The target is a KTSC domain-containing protein, and the sequence used here may be a single domain of it.

Target sequence: MPRKSTTPKPPAKPRKIVPTKHISEVPQIRLEPVVSSQVQAIGHDPATNTLAIRFPGWDDKPGSLYHYANFNADQFAEFCAAESVGSFFIKQIKANEALFPYTKIDETPQA

The site spans a helical stretch (G86 to A95), strand residues including F55, Y66, Y68, Y102 and K104, and loops around R15, Q38 and W58. The binder is an antibody Fv, numbered sequentially along each chain.

Starting design: VH: EVQLVQSGAEVKKPGSSVKVSCKASGYTRAFSFISWVRQAPGQGLEWMGEIIPTFGDTYYAQKFQGRVTITADESTSTAYMELSSLRSEDTAVYYCAREIYPPDYDITYWGQGTLVTVSS VL: NFMLTQPHSVSESPGKTVTISCTRSSGSIGSNPVQWYQQRPGSAPTTVIYRNDKRPSGVPDRFSGSIDSSSNSASLTISGLKTEDEADYYCQSEDSSLNVWVFGGGTKLTVL

Computed backbone of the complex, before any changes:
């Protein structure tokens, strides 16, 4: 049944936000497109062991960018070689979130 | 906002099957994990299985392996749970539950529940 | 897979603090994120804590979650108890090696 209320939804308290850093404050990581409907592009900075993942966006807008810590070059090579990048992410990275602390990257332009 | 709307209550005879639907509004291109959970009268929550709709991957609790089939139709944003060979102990409220990734949306949202009564 | 054990019931007076435990039987509590659900009679569950200690929007800050490696348990703590907090509370985690959810048995909270 459709919702009948015409009253604006009360403002919810903000969801707990994944830590956010502006793109200017983090390693600049080159992203390479991948063949996946769930992951748009990935990249790695071996100097900081940082994995970068771009998730798909809506319409023509860029998707969200995340950095994952503690992700070394051998792990990145394995990720790149995975038969399914989306499945690898779910089973190896998301399932082990405690091992890979992550930050959402704010890409808004600064004045 | 994420909303999950389930199909209406059903009364079934032993030995028959039931198929419950769960329509999700909102995000369709992110990772979604749709779980089915049931609750018999006066009992706790019991996980039945899940589907990752984009991949079609399904995972079932051992107890329901062979009797439950979970499917999804991405074009309608609807997941389905079909439970076969119904018994009186399958009388329960059946819930769908959804998680959406990326991480700042990794909250479980619950459907309103669907009462399935199995009686002779 | 592992089990999650909760007390069957807890009770406390309005304004006080209660903690509901959720003990994991094998493997580390820290291996998989823990969620907490509130369920009032006749209603669907709602998430009050996800990923161990995060609150969804709309959940009062008097709800908090934690994990403790030494007791291999998760805890839901509710301070400033109100009568509307009377509900069943379930912890839940995932066994990622099997891709299955595991629920605790549930705890009935009574606010006297």
């Amino acid at each position: 049944m459709p919702r009948k209320s015409t009253t604006p939804k009360p403002p919810a308290k903000p969801r707990k936000i994944v830590p956010t850093k502006h793109i200017s404050e983090v390693p600049q990581i080159r992203l390479e497109p991948v063949v996946s409907s769930q992951v748009q592009a990935i990249g790695h900075d071996p100097a900081t062991n940082t994995l970068a993942i771009r998730f798909p966006g809506w319409d023509d807008k860029p998707g969200s960018l995340y950095h994952y810590a503690n992700f070394n070059a051998d792990q990145f090579a394995e990720f790149c070689a995975a038969e399914s990048v989306g499945s690898f992410f779910i089973k190896q990275i998301k399932a082990n979130e405690a091992l890979f602390p992550y930050t959402k990257i704010d890409e808004t332009p600064q004045a | 906002e994420v909303q999950l709307v389930q199909s209406g209550a059903e009364v079934k005879k032993p030995g028959s099957s039931v198929k419950v639907s769960c329509k999700a509004s909102g995000y369709t291109r992110a990772f979604s994990f749709i779980s089915w959970v049931r609750q018999a009268p006066g009992q706790g929550l019991e996980w039945m299985g899940e589907i990752i709709p984009t991949f079609g991957d399904t995972y079932y609790a051992q107890k329901f392996q062979g009797r439950v089939t979970i499917t999804a139709d991405e074009s309608t944003s609807t997941a389905y749970m079909e439970l076969s060979s119904l018994r009186s102990e399958d009388t329960a409220v059946y819930y769908c539950a959804r998680e959406i990734y990326p991480p700042d949306y990794d909250i479980t949202y619950w459907g309103q529940g669907t009462l399935v009564t199995v009686s002779s | 897979n592992f089990m999650l054990t909760q007390p069957h019931s807890v009770s406390e007076s309005p304004g006080k603090t209660v903690t509901i435990s959720c003990t994991r039987s094998s493997g580390s509590i820290g291996s998989n994120p823990v969620q907490w659900y509130q369920q009032r009679p006749g209603s669907a569950p709602t998430t009050v804590i996800y990923r161990n200690d995060k609150r969804p929007s709309g959940v009062p800050d008097r709800f908090s979650g934690s994990i403790d490696s030494s007791s291999n348990s998760a805890s839901l703590t509710i301070s400033g108890l109100k009568t509307e907090d009377e509900a069943d509370y379930y912890c839940q985690s995932e066994d990622s090696s099997l891709n299955v959810w595991v629920f605790g048995g549930g705890t009935k909270l009574t606010v006297l």

All structures and outcomes described here come from computation, and none has been measured experimentally.

## Mutant 1: heavy-chain P102

With P102->R in place in CDR-H3, the target is predicted to be engaged less well than by the starting design. Neither design settles into a reliable pose, so contacts cannot explain the difference. The starting design remains the running best.

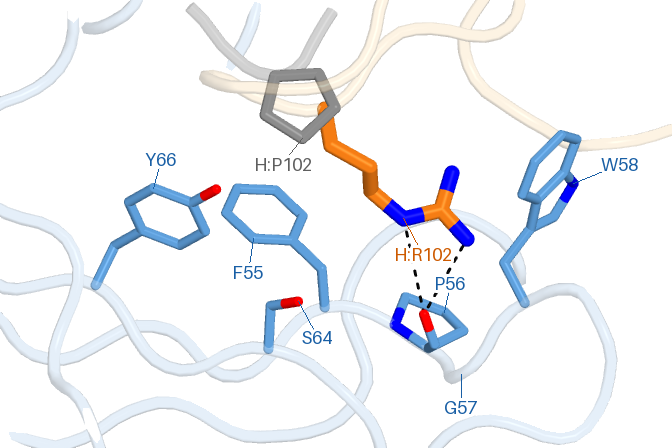
Heavy-chain P102->R, with the old side chain in gray, the new one in orange, and target residues including F55, W58 and Y66 in blue. Dashes in these pictures mark polar contacts in a single prediction; the discussion ignores those that don't recur across predictions.

## Mutant 2: heavy-chain E99

E99->R in CDR-H3 likely gives a better binder than the running best. The substitution reverses a charge at the base of the loop, but the arginine holds no consistent target contact, so the gain has no direct explanation. It is carried forward.

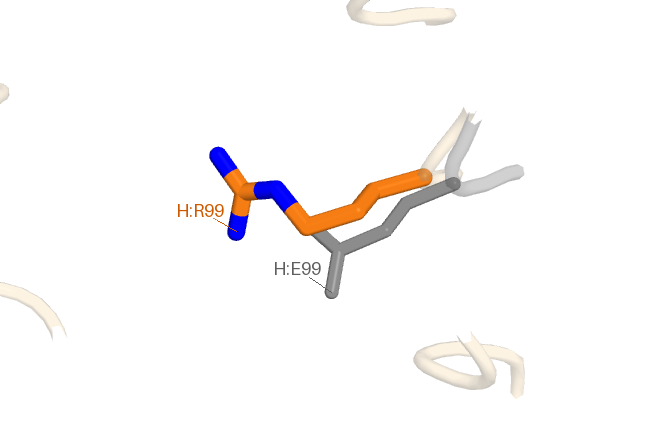
Heavy-chain E99->R, with the earlier binder overlaid on the new pose and no target residue near enough to draw.

## Mutant 3: light-chain R55

The computed effect of R55->Q in CDR-L2 is improved target engagement. The arginine has no lasting contact, whereas the glutamine lies against target R15 and makes backbone hydrogen bonds with target R15 and K16. Removing a positive charge may ease the approach to this basic segment. The pose shifts, bringing light-chain K54 against target K16 and I17 and parting heavy-chain Y27 from target W58. The substitution is kept.

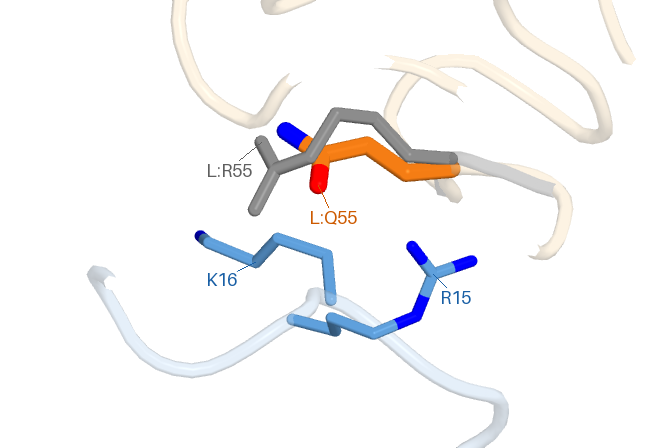
Light-chain R55->Q beside target R15 and K16, with the earlier binder overlaid on the new pose.

## Mutant 4: heavy-chain Y101

Y101->V in CDR-H3 pushes predicted binding sharply downward. The tyrosine rests against target F55, F89 and K94 and hydrogen-bonds to target Y68. Valine, which yields no reliable pose, lacks the hydroxyl and is probably too small to fill this space.

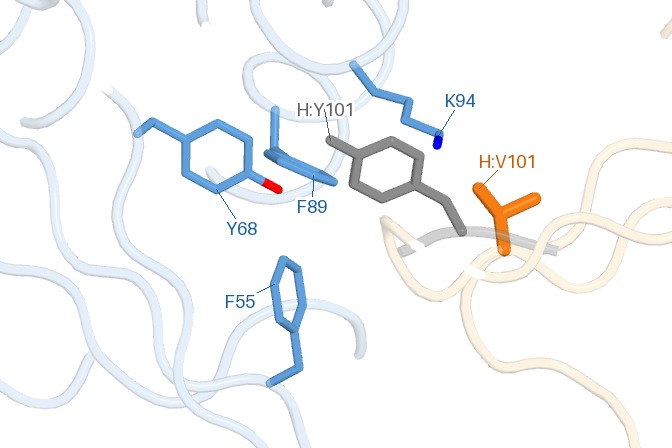
Heavy-chain Y101->V among target F55, Y68, F89 and K94.

## Mutant 5: heavy-chain F31

Carrying F31->E in CDR-H1, the binder is expected to interact far more weakly than the running best. The phenylalanine sits in a largely nonpolar patch formed by target Q38, V39, F55, G86, F89 and I90. With glutamate the binding mode becomes uncertain, plausibly because burying a charge there is costly and the ring's packing is lost.

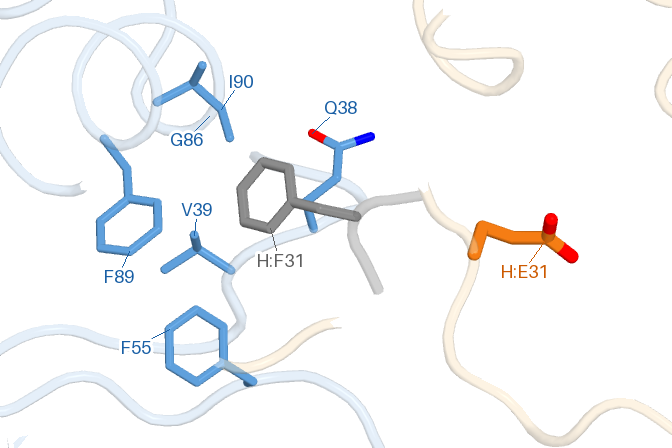
Heavy-chain F31->E overlaid on the earlier pose, with target residues including F55, F89 and I90.

## Mutant 6: light-chain R51

Introducing R51->V into CDR-L2 decreases predicted affinity. The arginine forms a salt bridge with target E97 and both hydrogen-bonds to and leans on target Y102. The short, nonpolar valine retains none of this, which probably explains the decline. Nearby light-chain K54 and P56 also lose contacts with target K16 and R15, respectively.

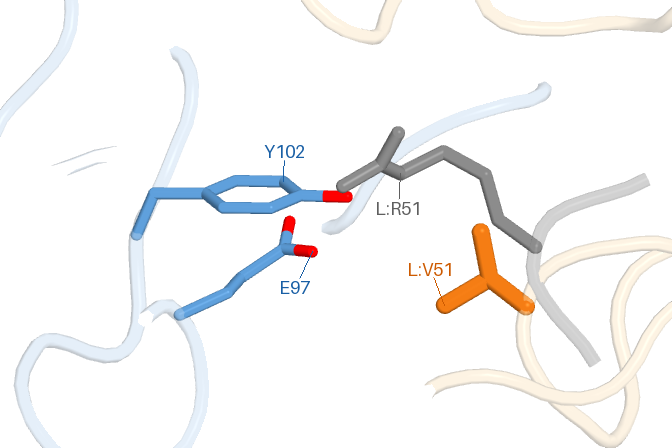
Light-chain R51->V near target E97 and Y102.

## Mutant 7: heavy-chain P102

With P102->K in place, the modelled target is engaged far better than by the running best. The proline lies against target F55 and Y66, while the lysine hydrogen-bonds to the backbone of target P56 and runs alongside target W58. Its flexible hydrocarbon stem and terminal amine appear to suit a loop offering both a ring and a backbone carbonyl.

The pose moves, so that heavy-chain Y27 and A30 meet target W58 and heavy-chain R29 hydrogen-bonds to the backbone of target D59. In exchange, heavy-chain F31, F33 and T54 give up packing with target V39, K94 and Q38, respectively. This mutant becomes the running best.

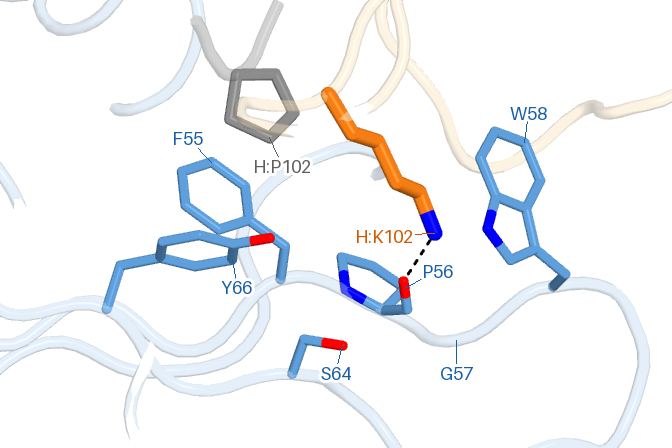
Heavy-chain P102->K with target residues including F55, P56, W58 and Y66.

## Mutant 8: heavy-chain K102

K102->F likely makes a far poorer binder than the running best. The phenylalanine still touches target W58, but the hydrogen bond to target P56 disappears and the pose changes. Packing against the tryptophan therefore seems insufficient by itself.

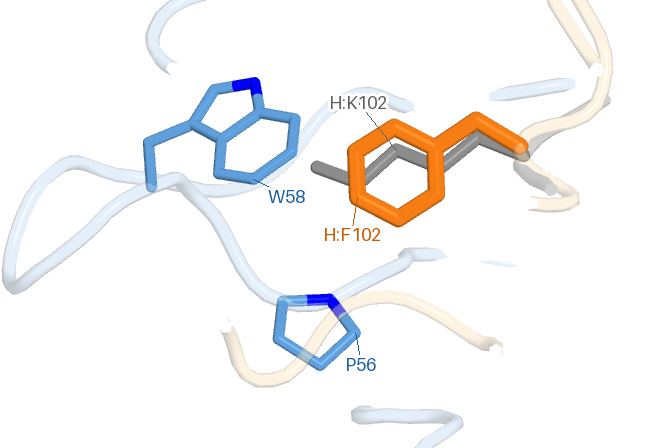
Heavy-chain K102->F beside target P56 and W58, with the earlier binder overlaid on the new pose.

## Mutant 9: heavy-chain P103

The computed effect of P103->F in CDR-H3 is greatly reduced engagement. The proline nestles among target F55, Y66 and Y102, and its backbone hydrogen-bonds to that last tyrosine. The mutant cannot be placed reliably. Phenylalanine may be too bulky here, or the loop may need proline's rigidity.

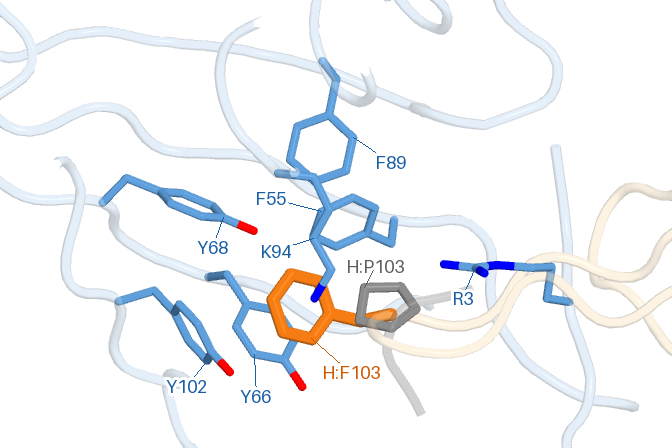
Heavy-chain P103->F with target residues including F55, Y66, Y68 and Y102.

## Mutant 10: heavy-chain I100

I100->R in CDR-H3 drives predicted binding steeply downward. The isoleucine makes nonpolar contact with target W58, and no well-defined complex emerges with arginine. A long, charged side chain may fit poorly where a compact, branched one sits.

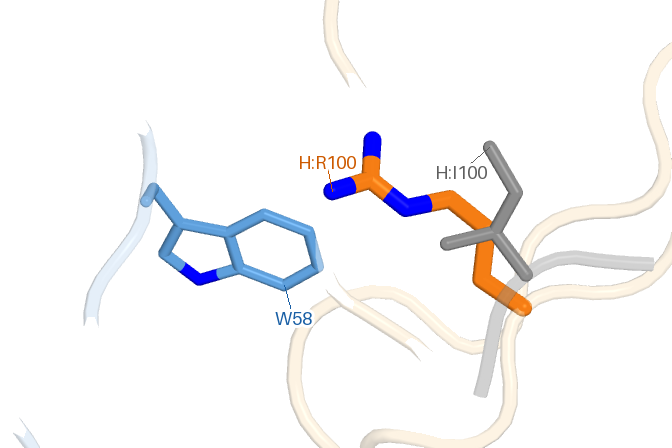
Heavy-chain I100->R overlaid on the earlier pose, next to target W58.

## Mutant 11: heavy-chain F31

Carrying F31->L, the binder forms a predicted interaction far weaker than that of the running best. The phenylalanine contacts target Q38, F55, G86, F89 and I90, whereas leucine gives no dependable pose. Since leucine and glutamate both fare badly, this patch appears to need the size and flat shape of a ring, beyond simple hydrophobicity.

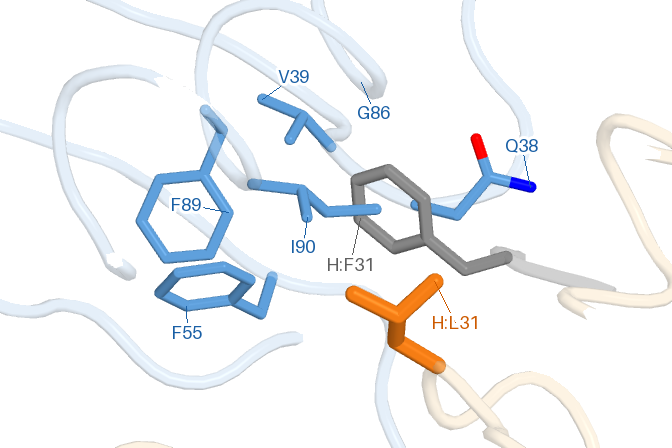
Heavy-chain F31->L with target residues including Q38, F55, F89 and I90.

## Mutant 12: heavy-chain F55

Introducing F55->I into CDR-H2 lowers modelled affinity. The phenylalanine covers target G86 and S87, while the isoleucine meets target S87 and K91 in a shifted pose. A flat ring may lie better over the helical glycine than a branched side chain does. Heavy-chain Y27 and F31 gain contacts, but heavy-chain A30 and F33 lose packing, and the salt bridge between heavy-chain D57 and target K91 breaks.

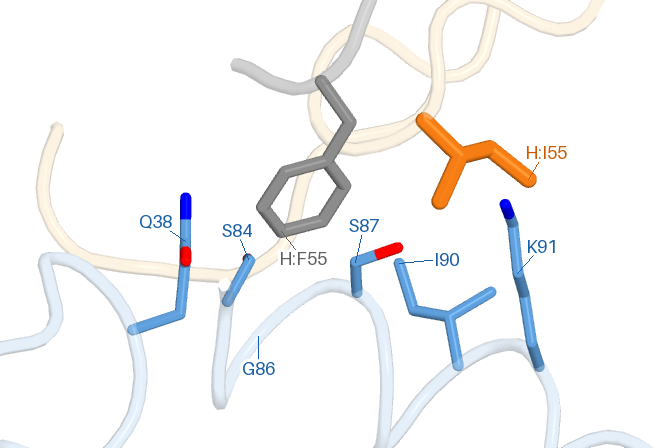
Heavy-chain F55->I with target residues including G86, S87 and K91.

## Mutant 13: heavy-chain D104

With D104->L in place in CDR-H3, the target is predicted to be engaged far worse than by the running best. The aspartate forms a salt bridge with target K104 and touches and hydrogen-bonds to target Y66. Leucine can supply neither polar interaction, a likely reason that its pose is unresolved.

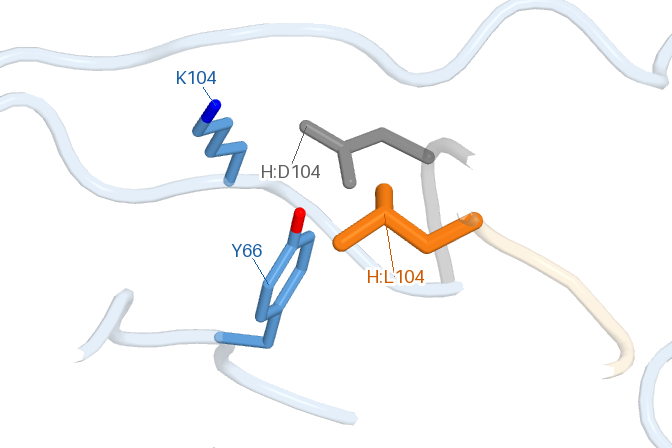
Heavy-chain D104->L overlaid on the earlier pose, near target Y66 and K104.

## Mutant 14: heavy-chain K102

K102->L likely yields a much poorer binder than the running best. Leucine cannot reproduce the lysine's hydrogen bond to target P56, and no reliable pose remains. Together with the phenylalanine result, this suggests that the amine matters. Positive charge alone may not suffice, because arginine fares worse than proline, although that comparison is made in the starting design.

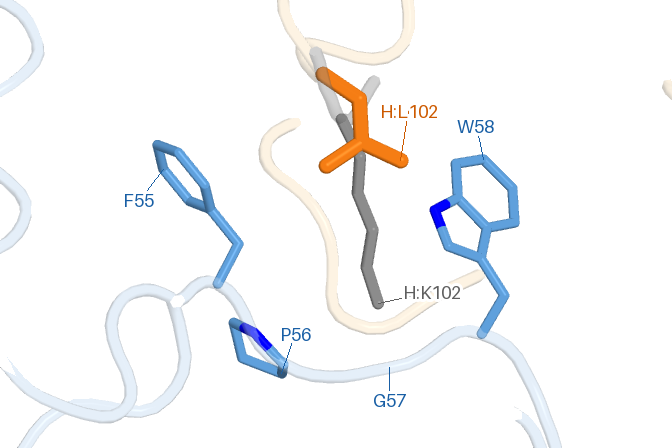
Heavy-chain K102->L beside target F55, P56, G57 and W58.

## Mutant 15: heavy-chain R99

The computed effect of R99->Y is reduced engagement relative to the running best. The arginine lies near the similarly charged target K94, which the tyrosine only grazes. Removing that apparent repulsion does not help, so the direct contacts do not explain the result. The cause may be indirect, since the pose shifts and heavy-chain I100 leaves target W58.

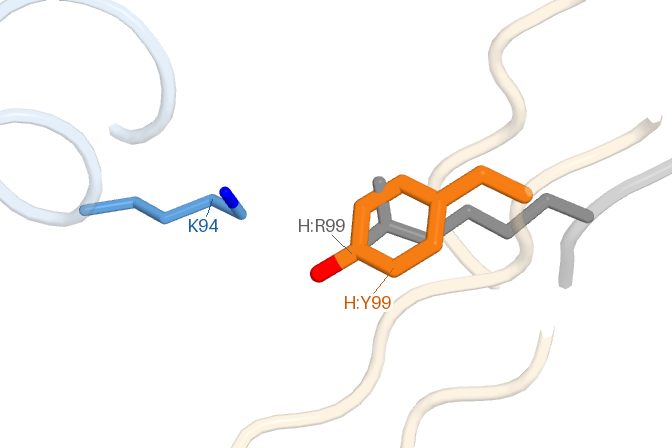
Heavy-chain R99->Y near target K94.

## Mutant 16: light-chain S31

S31->D in CDR-L1 leaves predicted binding about where it is. Neither side chain contacts the target consistently, in keeping with a position outside the interface, although the pose moves and heavy-chain D104 loses its packing with target Y66. The substitution is not carried forward.

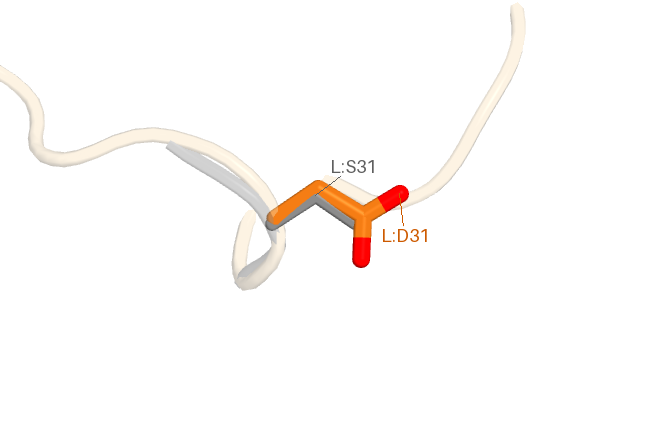
Light-chain S31->D, with the earlier binder overlaid on the new pose and no target residue near enough to draw.

## The final design and the target's preferences

The overall best is mutant 7, which combines heavy-chain E99->R/P102->K with light-chain R55->Q. It is predicted to bind far better than the starting design, and its interface is modelled with confidence.

Final design: VH: EVQLVQSGAEVKKPGSSVKVSCKASGYTRAFSFISWVRQAPGQGLEWMGEIIPTFGDTYYAQKFQGRVTITADESTSTAYMELSSLRSEDTAVYYCARRIYKPDYDITYWGQGTLVTVSS VL: NFMLTQPHSVSESPGKTVTISCTRSSGSIGSNPVQWYQQRPGSAPTTVIYRNDKQPSGVPDRFSGSIDSSSNSASLTISGLKTEDEADYYCQSEDSSLNVWVFGGGTKLTVL

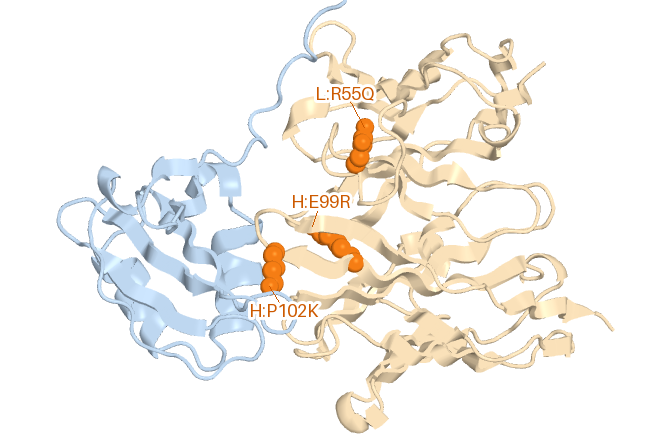
The whole final complex, with the target in pale blue, the binder in pale orange and the side chains that differ from the start as orange spheres.

The predictions favor an interface carried by the heavy-chain loops, with aromatic side chains against the target's helical stretch. Heavy-chain F31 sits among target F55, F89 and I90, heavy-chain Y101 lies against target F89 and K94, and heavy-chain F55 covers target G86 and S87. At the target's strands, they favor a compact heavy-chain P103 among the aromatic rings and an acidic heavy-chain D104 facing target Y66 and K104.

At the target's W58 loop, the preferred residues are a nonpolar heavy-chain I100 and heavy-chain K102, which both packs and donates a hydrogen bond, with CDR-H1 adding further contacts. Arginine is favored over glutamate and tyrosine at heavy-chain position 99, for reasons that remain unclear. Light-chain R51 and Q55 are also preferred where tested, although neither is among the final design's contacts.

The predictions argue against replacing the interface rings with aliphatic side chains, placing charge at heavy-chain F31 or I100, adding bulk at heavy-chain P103, and making heavy-chain K102 or D104 nonpolar.